Sequence changes in a minibinder against a Blautia FeoA domain

The target is a FeoA domain from Blautia: MHSLSKSSQGSTYTIKWMFGLPEVMKAMNDMDIHEGSTIRVLQKFHDSLIISSANRKIVLGNEVADRIQV

The starting minibinder is: DHLESAENSIRKLKKILRAAVEDDKPGQEVIIAVYDMGKYYVVRGRLSVAPDSSPEAIRAKKRELRRELYAQLDEVLEDMKRRRRAAQ

Modelled complex:
């Protein structure tokens, strides 16, 4: 288990859990990102990454990705 | 320094957003999530075009989507700068 920010480009993960303030958890749920969601890491950059989940392409800053365990 | 870091972060996100929109598909939502100084920001838009639209129509809608998302990121940047000033 590790944070999404340390994930491998091209790999698929199932979110195990997320942590943070209620606003962060609400925003994640608004993006349909929650425990049990399957996501694929499309591309990684130095301080961010792009994932896909369902019919959504999501750009996450590393600070957000650090709060997601996969 | 503090303000410059926010500007740099948003500039980097705009470059990534441009790439994400370019590869976007009809009906697919593009979302940007940023956490900064205890505040969570979400910027989002959808490529609203019929799947059987011409390539030219799709390209035009992508330009509109990019412009819309850039405007949202500019609003985020102004908020980040405001919060940095208040913290000083």
């Amino acid at each position: 288990m590790h944070s999404l920010s340390k994930s491998s480009q091209g790999s698929t993960y199932t979110i195990k859990w997320m942590f943070g303030l209620p606003e962060v958890m609400k925003a994640m749920n608004d993006m349909d990102i929650h425990e049990g969601s399957t996501i694929r890491v499309l591309q990684k950059f130095h301080d961010s990454l792009i994932i896909s989940s369902a019919n959504r392409k999501i750009v996450l800053g590393n600070e957000v990705a650090d709060r997601i365990q996969v | 320094d503090h303000l410059e870091s926010a500007e740099n972060s948003i500039r980097k996100l705009k470059k990534i957003l441009r790439a994400a929109v370019e590869d976007d598909k009809p009906g697919q939502e593009v979302i940007i999530a940023v956490y900064d100084m205890g505040k969570y920001y979400v910027v989002r838009g959808r490529l609203s075009v019929a799947p059987d639209s011409s390539p030219e129509a799709i390209r035009a809608k992508k330009r509109e989507l990019r412009r819309e998302l850039y405007a949202q990121l500019d609003e985020v940047l102004e908020d980040m700068k405001r919060r940095r000033r208040a913290a000083q």

All structures and effects on binding described here are computed predictions, not laboratory measurements.

1. What does p.Ile31Tyr do in the binder's first strand? It is predicted to be neutral, so the starting design remains the running best. Like isoleucine, tyrosine rests against target Met31, Arg56 and Ile58 and keeps the backbone hydrogen bonds to target Lys57 and Val59. Such strand pairing uses main-chain atoms, and there seems to be room for a ring beside it.

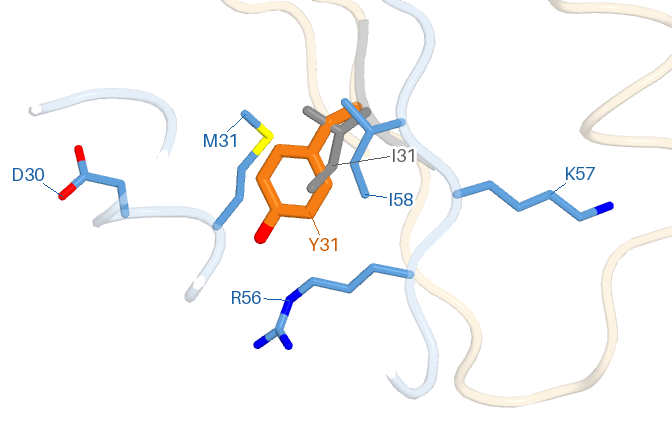
The change p.Ile31Tyr, with the old side chain in gray, the new in orange, and target Asp30, Met31, Arg56, Lys57 and Ile58 in blue. Each close-up shows one of several predicted models, with close polar atoms joined by dashes; only those that persist from model to model count as bonds in the text.

2. How does p.Ala20Phe/p.Glu29Trp fare? It gives a predicted loss and is dropped. Binder Ala20, in the first helix, makes a backbone hydrogen bond to target Lys57, while binder Glu29 pairs with the target strand and forms a salt bridge with its Arg56. The variant cannot be placed reliably, so lost charge and excess bulk are only possible causes.

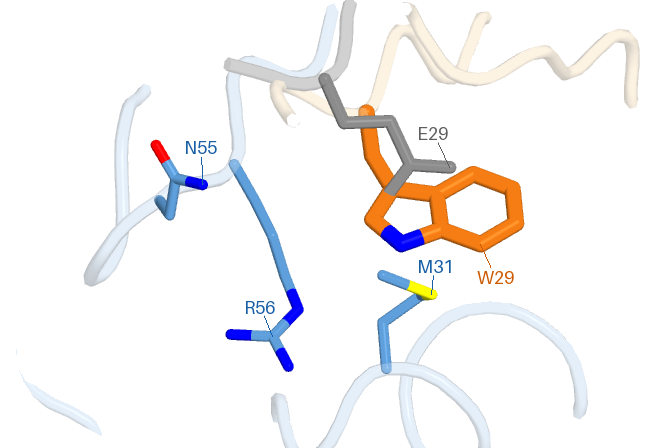
The change p.Glu29Trp beside target Met31, Asn55 and Arg56.

3. What follows from p.Lys12Ile/p.Asp23Ser in the first helix? The pair is predicted to destabilize the complex and is set aside. Binder Lys12 and Asp23 form salt bridges with target Asp47 and Lys57, respectively. Uncharged replacements cannot do so, which may matter, but no dependable model of this complex emerges.

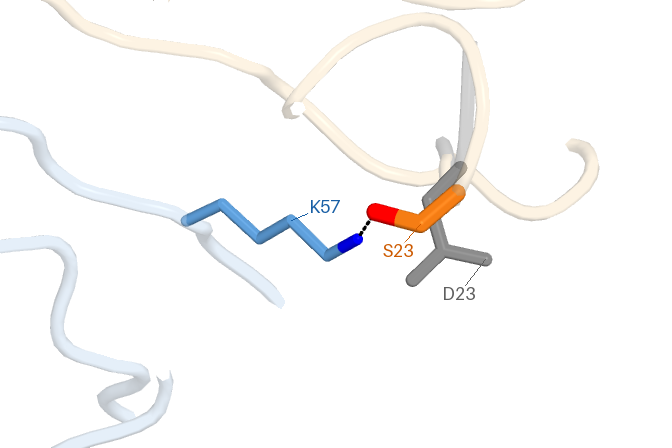
The change p.Asp23Ser beside target Lys57.

4. And p.Ile32Val/p.Tyr35Met, both in the first strand? This round brings a large predicted gain and becomes the running best. Binder Val32 keeps isoleucine's contact with target Val59. Binder Tyr35 lies against target Val24, Glu63 and Arg67, whereas methionine meets target Val64 and Arg67. A flexible nonpolar chain may suit this helical surface better than a rigid ring, though neither change is tested alone.

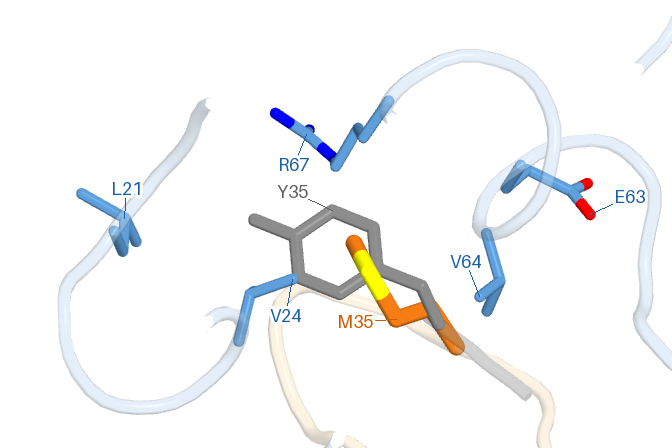
The change p.Tyr35Met among target Leu21, Val24, Glu63, Val64 and Arg67.

5. Where does p.Ile16Ala/p.Asp24Ala lead? It is predicted to be beneficial, and both changes carry forward. In the binder helix, Ala16 keeps target Phe45 but gives up target Ile50 and Val59, while binder Ala20 now reaches that Ile50. Binder loop position 24 only grazes target Lys57 either way. Perhaps a smaller residue at 16 lets the helix settle more comfortably.

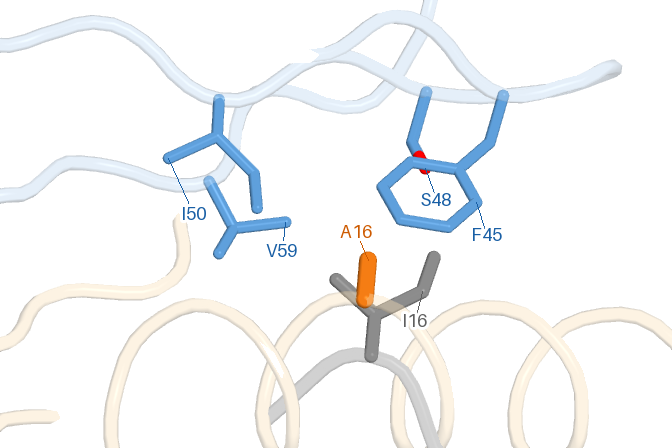
The change p.Ile16Ala facing target Phe45, Ser48, Ile50 and Val59.

6. What about p.Ala16Met/p.Ala33Met? A large predicted loss results, and the running best stands. Binder Met16 extends beyond target Phe45 to Ser48, Leu49, Ile50 and Val59. Binder Met33 retains the backbone bonds to target Val59 and Gly61 and adds contact with target Met28, Met31, Ile58 and Leu60. More contact need not mean a better fit: either methionine may crowd the interface.

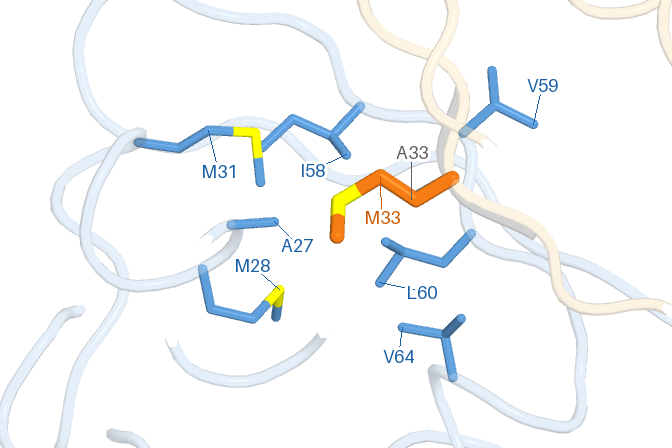
The change p.Ala33Met near target Met28, Met31, Ile58 and Leu60.

7. How do the same positions respond to p.Ala16Leu/p.Ala33Lys? The pair is predicted to be strongly deleterious, so both alanines stay. The binder's placement is too uncertain to read contacts from. Plausibly, lysine brings a charge into the nonpolar target patch that methionine reaches in the previous round, although the leucine may contribute too.

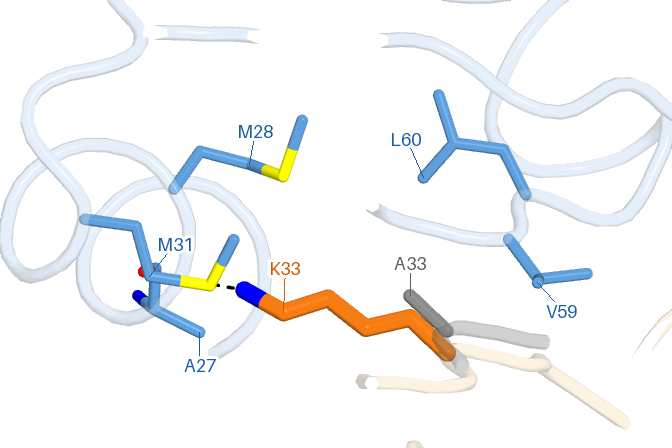
The change p.Ala33Lys near target Ala27, Met28, Met31, Val59 and Leu60.

8. What comes of p.Lys12Tyr/p.Ile31Tyr? Predicted binding is essentially unchanged, and neither is kept. Binder Tyr12 trades the salt bridge with target Asp47 for simple contact, and binder Tyr31 again preserves isoleucine's partners. That salt bridge therefore appears dispensable, at least in this combination.

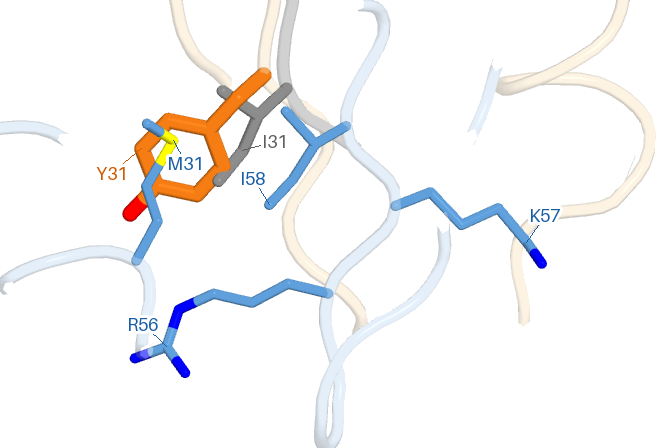
The change p.Ile31Tyr beside target Met31, Arg56, Lys57 and Ile58.

9. What is the effect of p.Val34Phe in the first strand? It is predicted to stabilize the complex and joins the running best. Either side chain only brushes target Gly61 and Val64, so local contacts do not explain the result. Elsewhere, binder Ala16 reaches target Val59 and binder Gln28 hydrogen-bonds to target Lys57, although binder Met35 leaves target Arg67 and binder Glu4 nears the like-charged target Asp47.

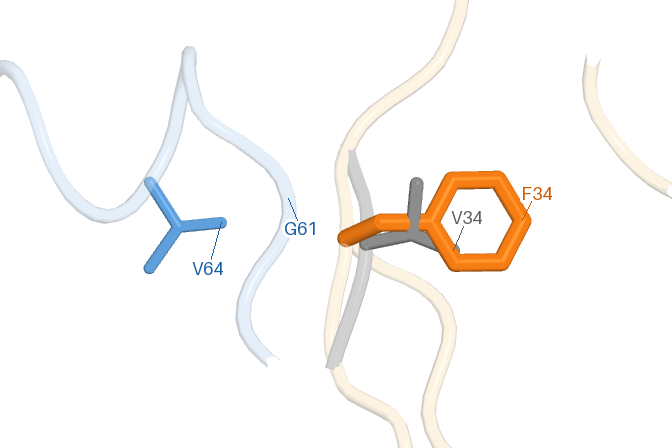
The change p.Val34Phe with target Gly61 and Val64.

10. How does p.Gln28Phe/p.Met35Ser compare? It is predicted to be deleterious and is discarded. Binder Phe28 lies along target Asn55, Arg56 and Lys57 but lacks glutamine's hydrogen bond to that lysine. Binder Ser35 hydrogen-bonds to target Glu63, replacing methionine's packing against target Glu63 and Val64. Either trade could be responsible.

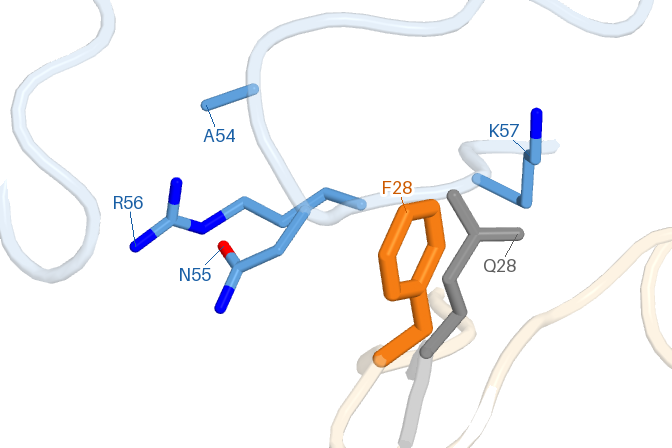
The change p.Gln28Phe alongside target Ala54, Asn55, Arg56 and Lys57.

11. What happens with p.Ala16Thr/p.Tyr40Leu? The predicted effect is neutral, leaving the running best as it is. Binder Thr16 adds contact with target Ile50 and a hydrogen bond to target Ser48. In the binder's second strand, Tyr40 covers target Val24, Ala27, Met28 and Val64, of which leucine keeps only Val24. The changes may each matter little, or they may cancel.

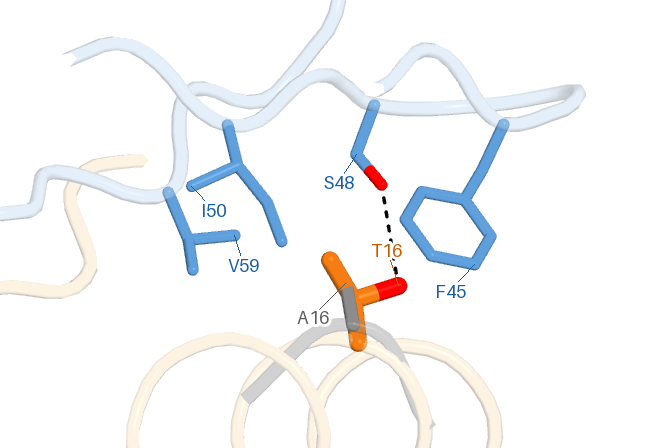
The change p.Ala16Thr facing target Phe45, Ser48, Ile50 and Val59.

12. And with p.Asp23Leu/p.Tyr40Leu? The result is a predicted gain, and both enter the running best. Binder Leu23 abandons aspartate's salt bridge and backbone hydrogen bond with target Lys57 to nestle against target Leu42 and Ile50. Binder Leu40 again keeps only target Val24. Comparison with the previous round suggests that the new nonpolar contact at 23 helps, though it is never tested alone.

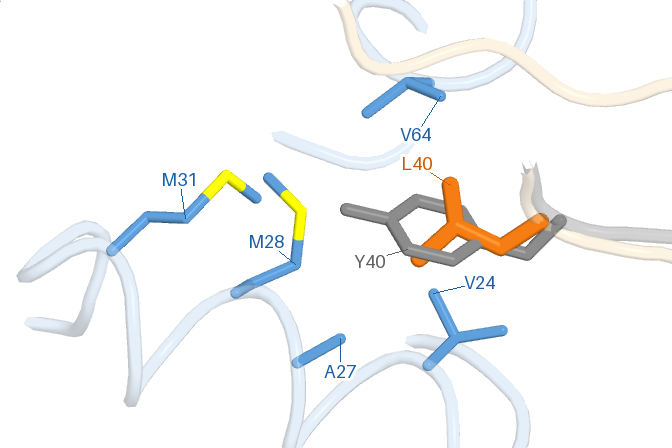
The change p.Tyr40Leu near target Val24, Ala27, Met28, Met31 and Val64.

13. What does p.Val32Phe bring? A predicted loss, so valine stays. The ring touches target Val59 just as valine does, but binder Ala16 loses that same residue while binder Ala19 meets target Phe45. Bulk on this strand position may nudge the binder's helix out of place.

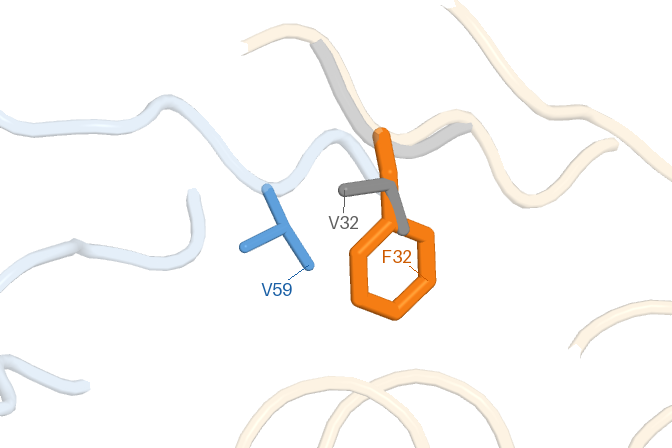
The change p.Val32Phe beside target Val59.

14. How does the start of the first strand take p.Gly27Asn? The change is predicted to be neutral and is not retained. Asparagine keeps glycine's backbone hydrogen bond to target Asn55, an interaction that needs no side chain, and finds no further partner.

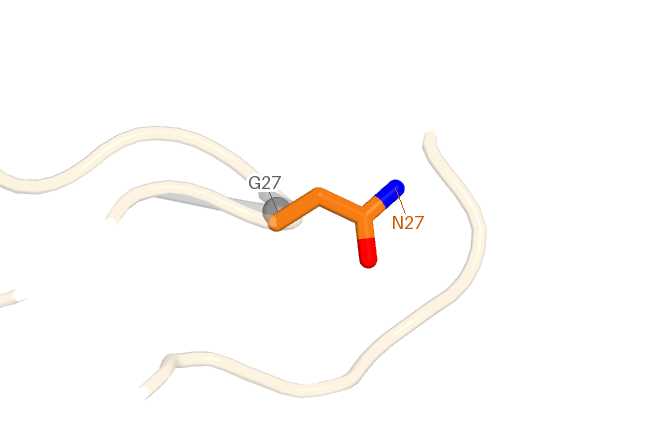
The change p.Gly27Asn, with no target residue near enough to draw.

15. What is the outcome of p.Ala20Gln/p.Ala33Tyr? It is predicted to destabilize the complex greatly and is rejected. In the running best, binder Ala20 sits against target Ile50, and binder Ala33 against target Met31 within the paired strand. Larger, more polar residues may fit these nonpolar spots poorly, but there is no trustworthy bound arrangement to confirm it.

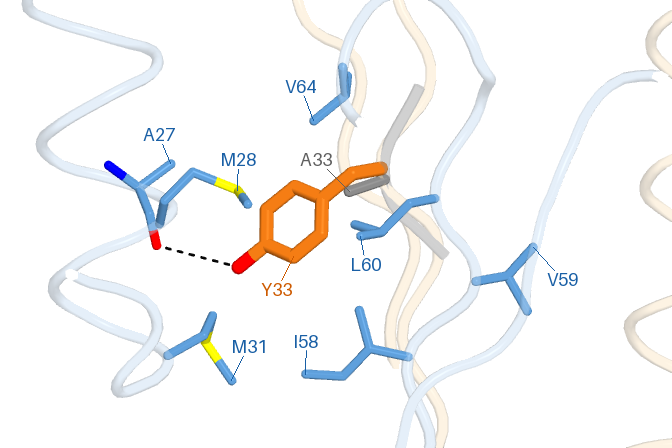
The change p.Ala33Tyr near target Met28, Met31, Ile58 and Leu60.

16. Where does p.Ala33Phe/p.Gly38Ile leave the design? With a predicted loss, so neither is adopted. Binder Phe33 keeps the backbone pairing and reaches beyond target Met31 to Ala27, Met28 and Leu60, while binder Met35 loses target Glu63. Binder Ile38 skims target Leu21 from a loop where glycine has no steady partner. Crowding at 33 would fit every replacement tried there, though each comes with a second change.

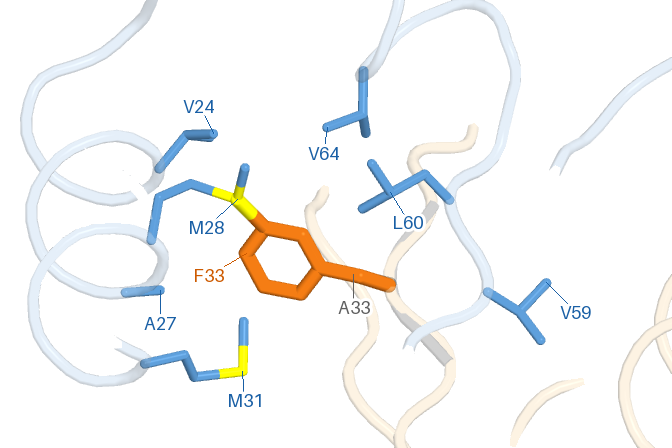
The change p.Ala33Phe near target Ala27, Met28, Met31 and Leu60.

The best design overall comes from round 12 and carries p.Ile16Ala/p.Asp23Leu/p.Asp24Ala/p.Ile32Val/p.Val34Phe/p.Tyr35Met/p.Tyr40Leu. It shows a large predicted gain over the start, with a confidently modelled interface.

Its sequence is: DHLESAENSIRKLKKALRAAVELAKPGQEVIVAFMDMGKLYVVRGRLSVAPDSSPEAIRAKKRELRRELYAQLDEVLEDMKRRRRAAQ

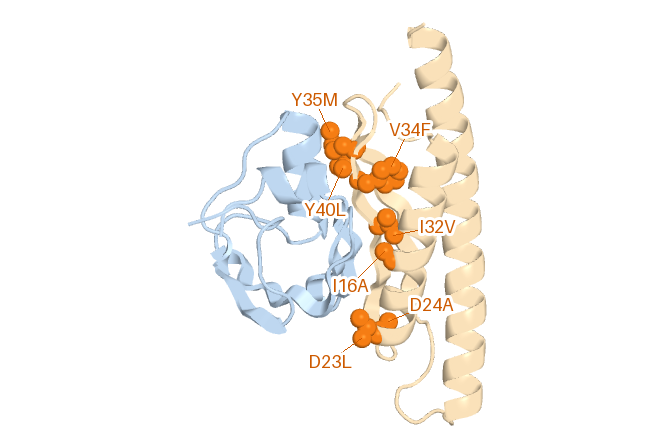
The whole final complex, with the target in pale blue, the binder in pale orange, and side chains that differ from the start as orange spheres.

What, then, does this target want? The predictions favor a binder strand whose positions 29, 31 and 33 pair with the backbone of target Asn55, Lys57, Val59 and Gly61. Along that strand, the favored design has Gln28 hydrogen-bonding to target Lys57, Glu29 opposite target Arg56, a compact Val32, a tiny Ala33 and a flexible, nonpolar Met35 against target Val64. Isoleucine or tyrosine serves at binder position 31, and phenylalanine is preferred at 34 for unclear reasons.

On the binder helix, the predictions favor small residues at 16 and 20 and leucine at 23, covering target Leu42, Phe45, Ile50 and Val59. Binder positions 12, 27 and 40 appear more tolerant. The things to avoid are phenylalanine at 32 and, judging from paired changes, enlarging 20 or 33, even where a larger side chain touches more of the target.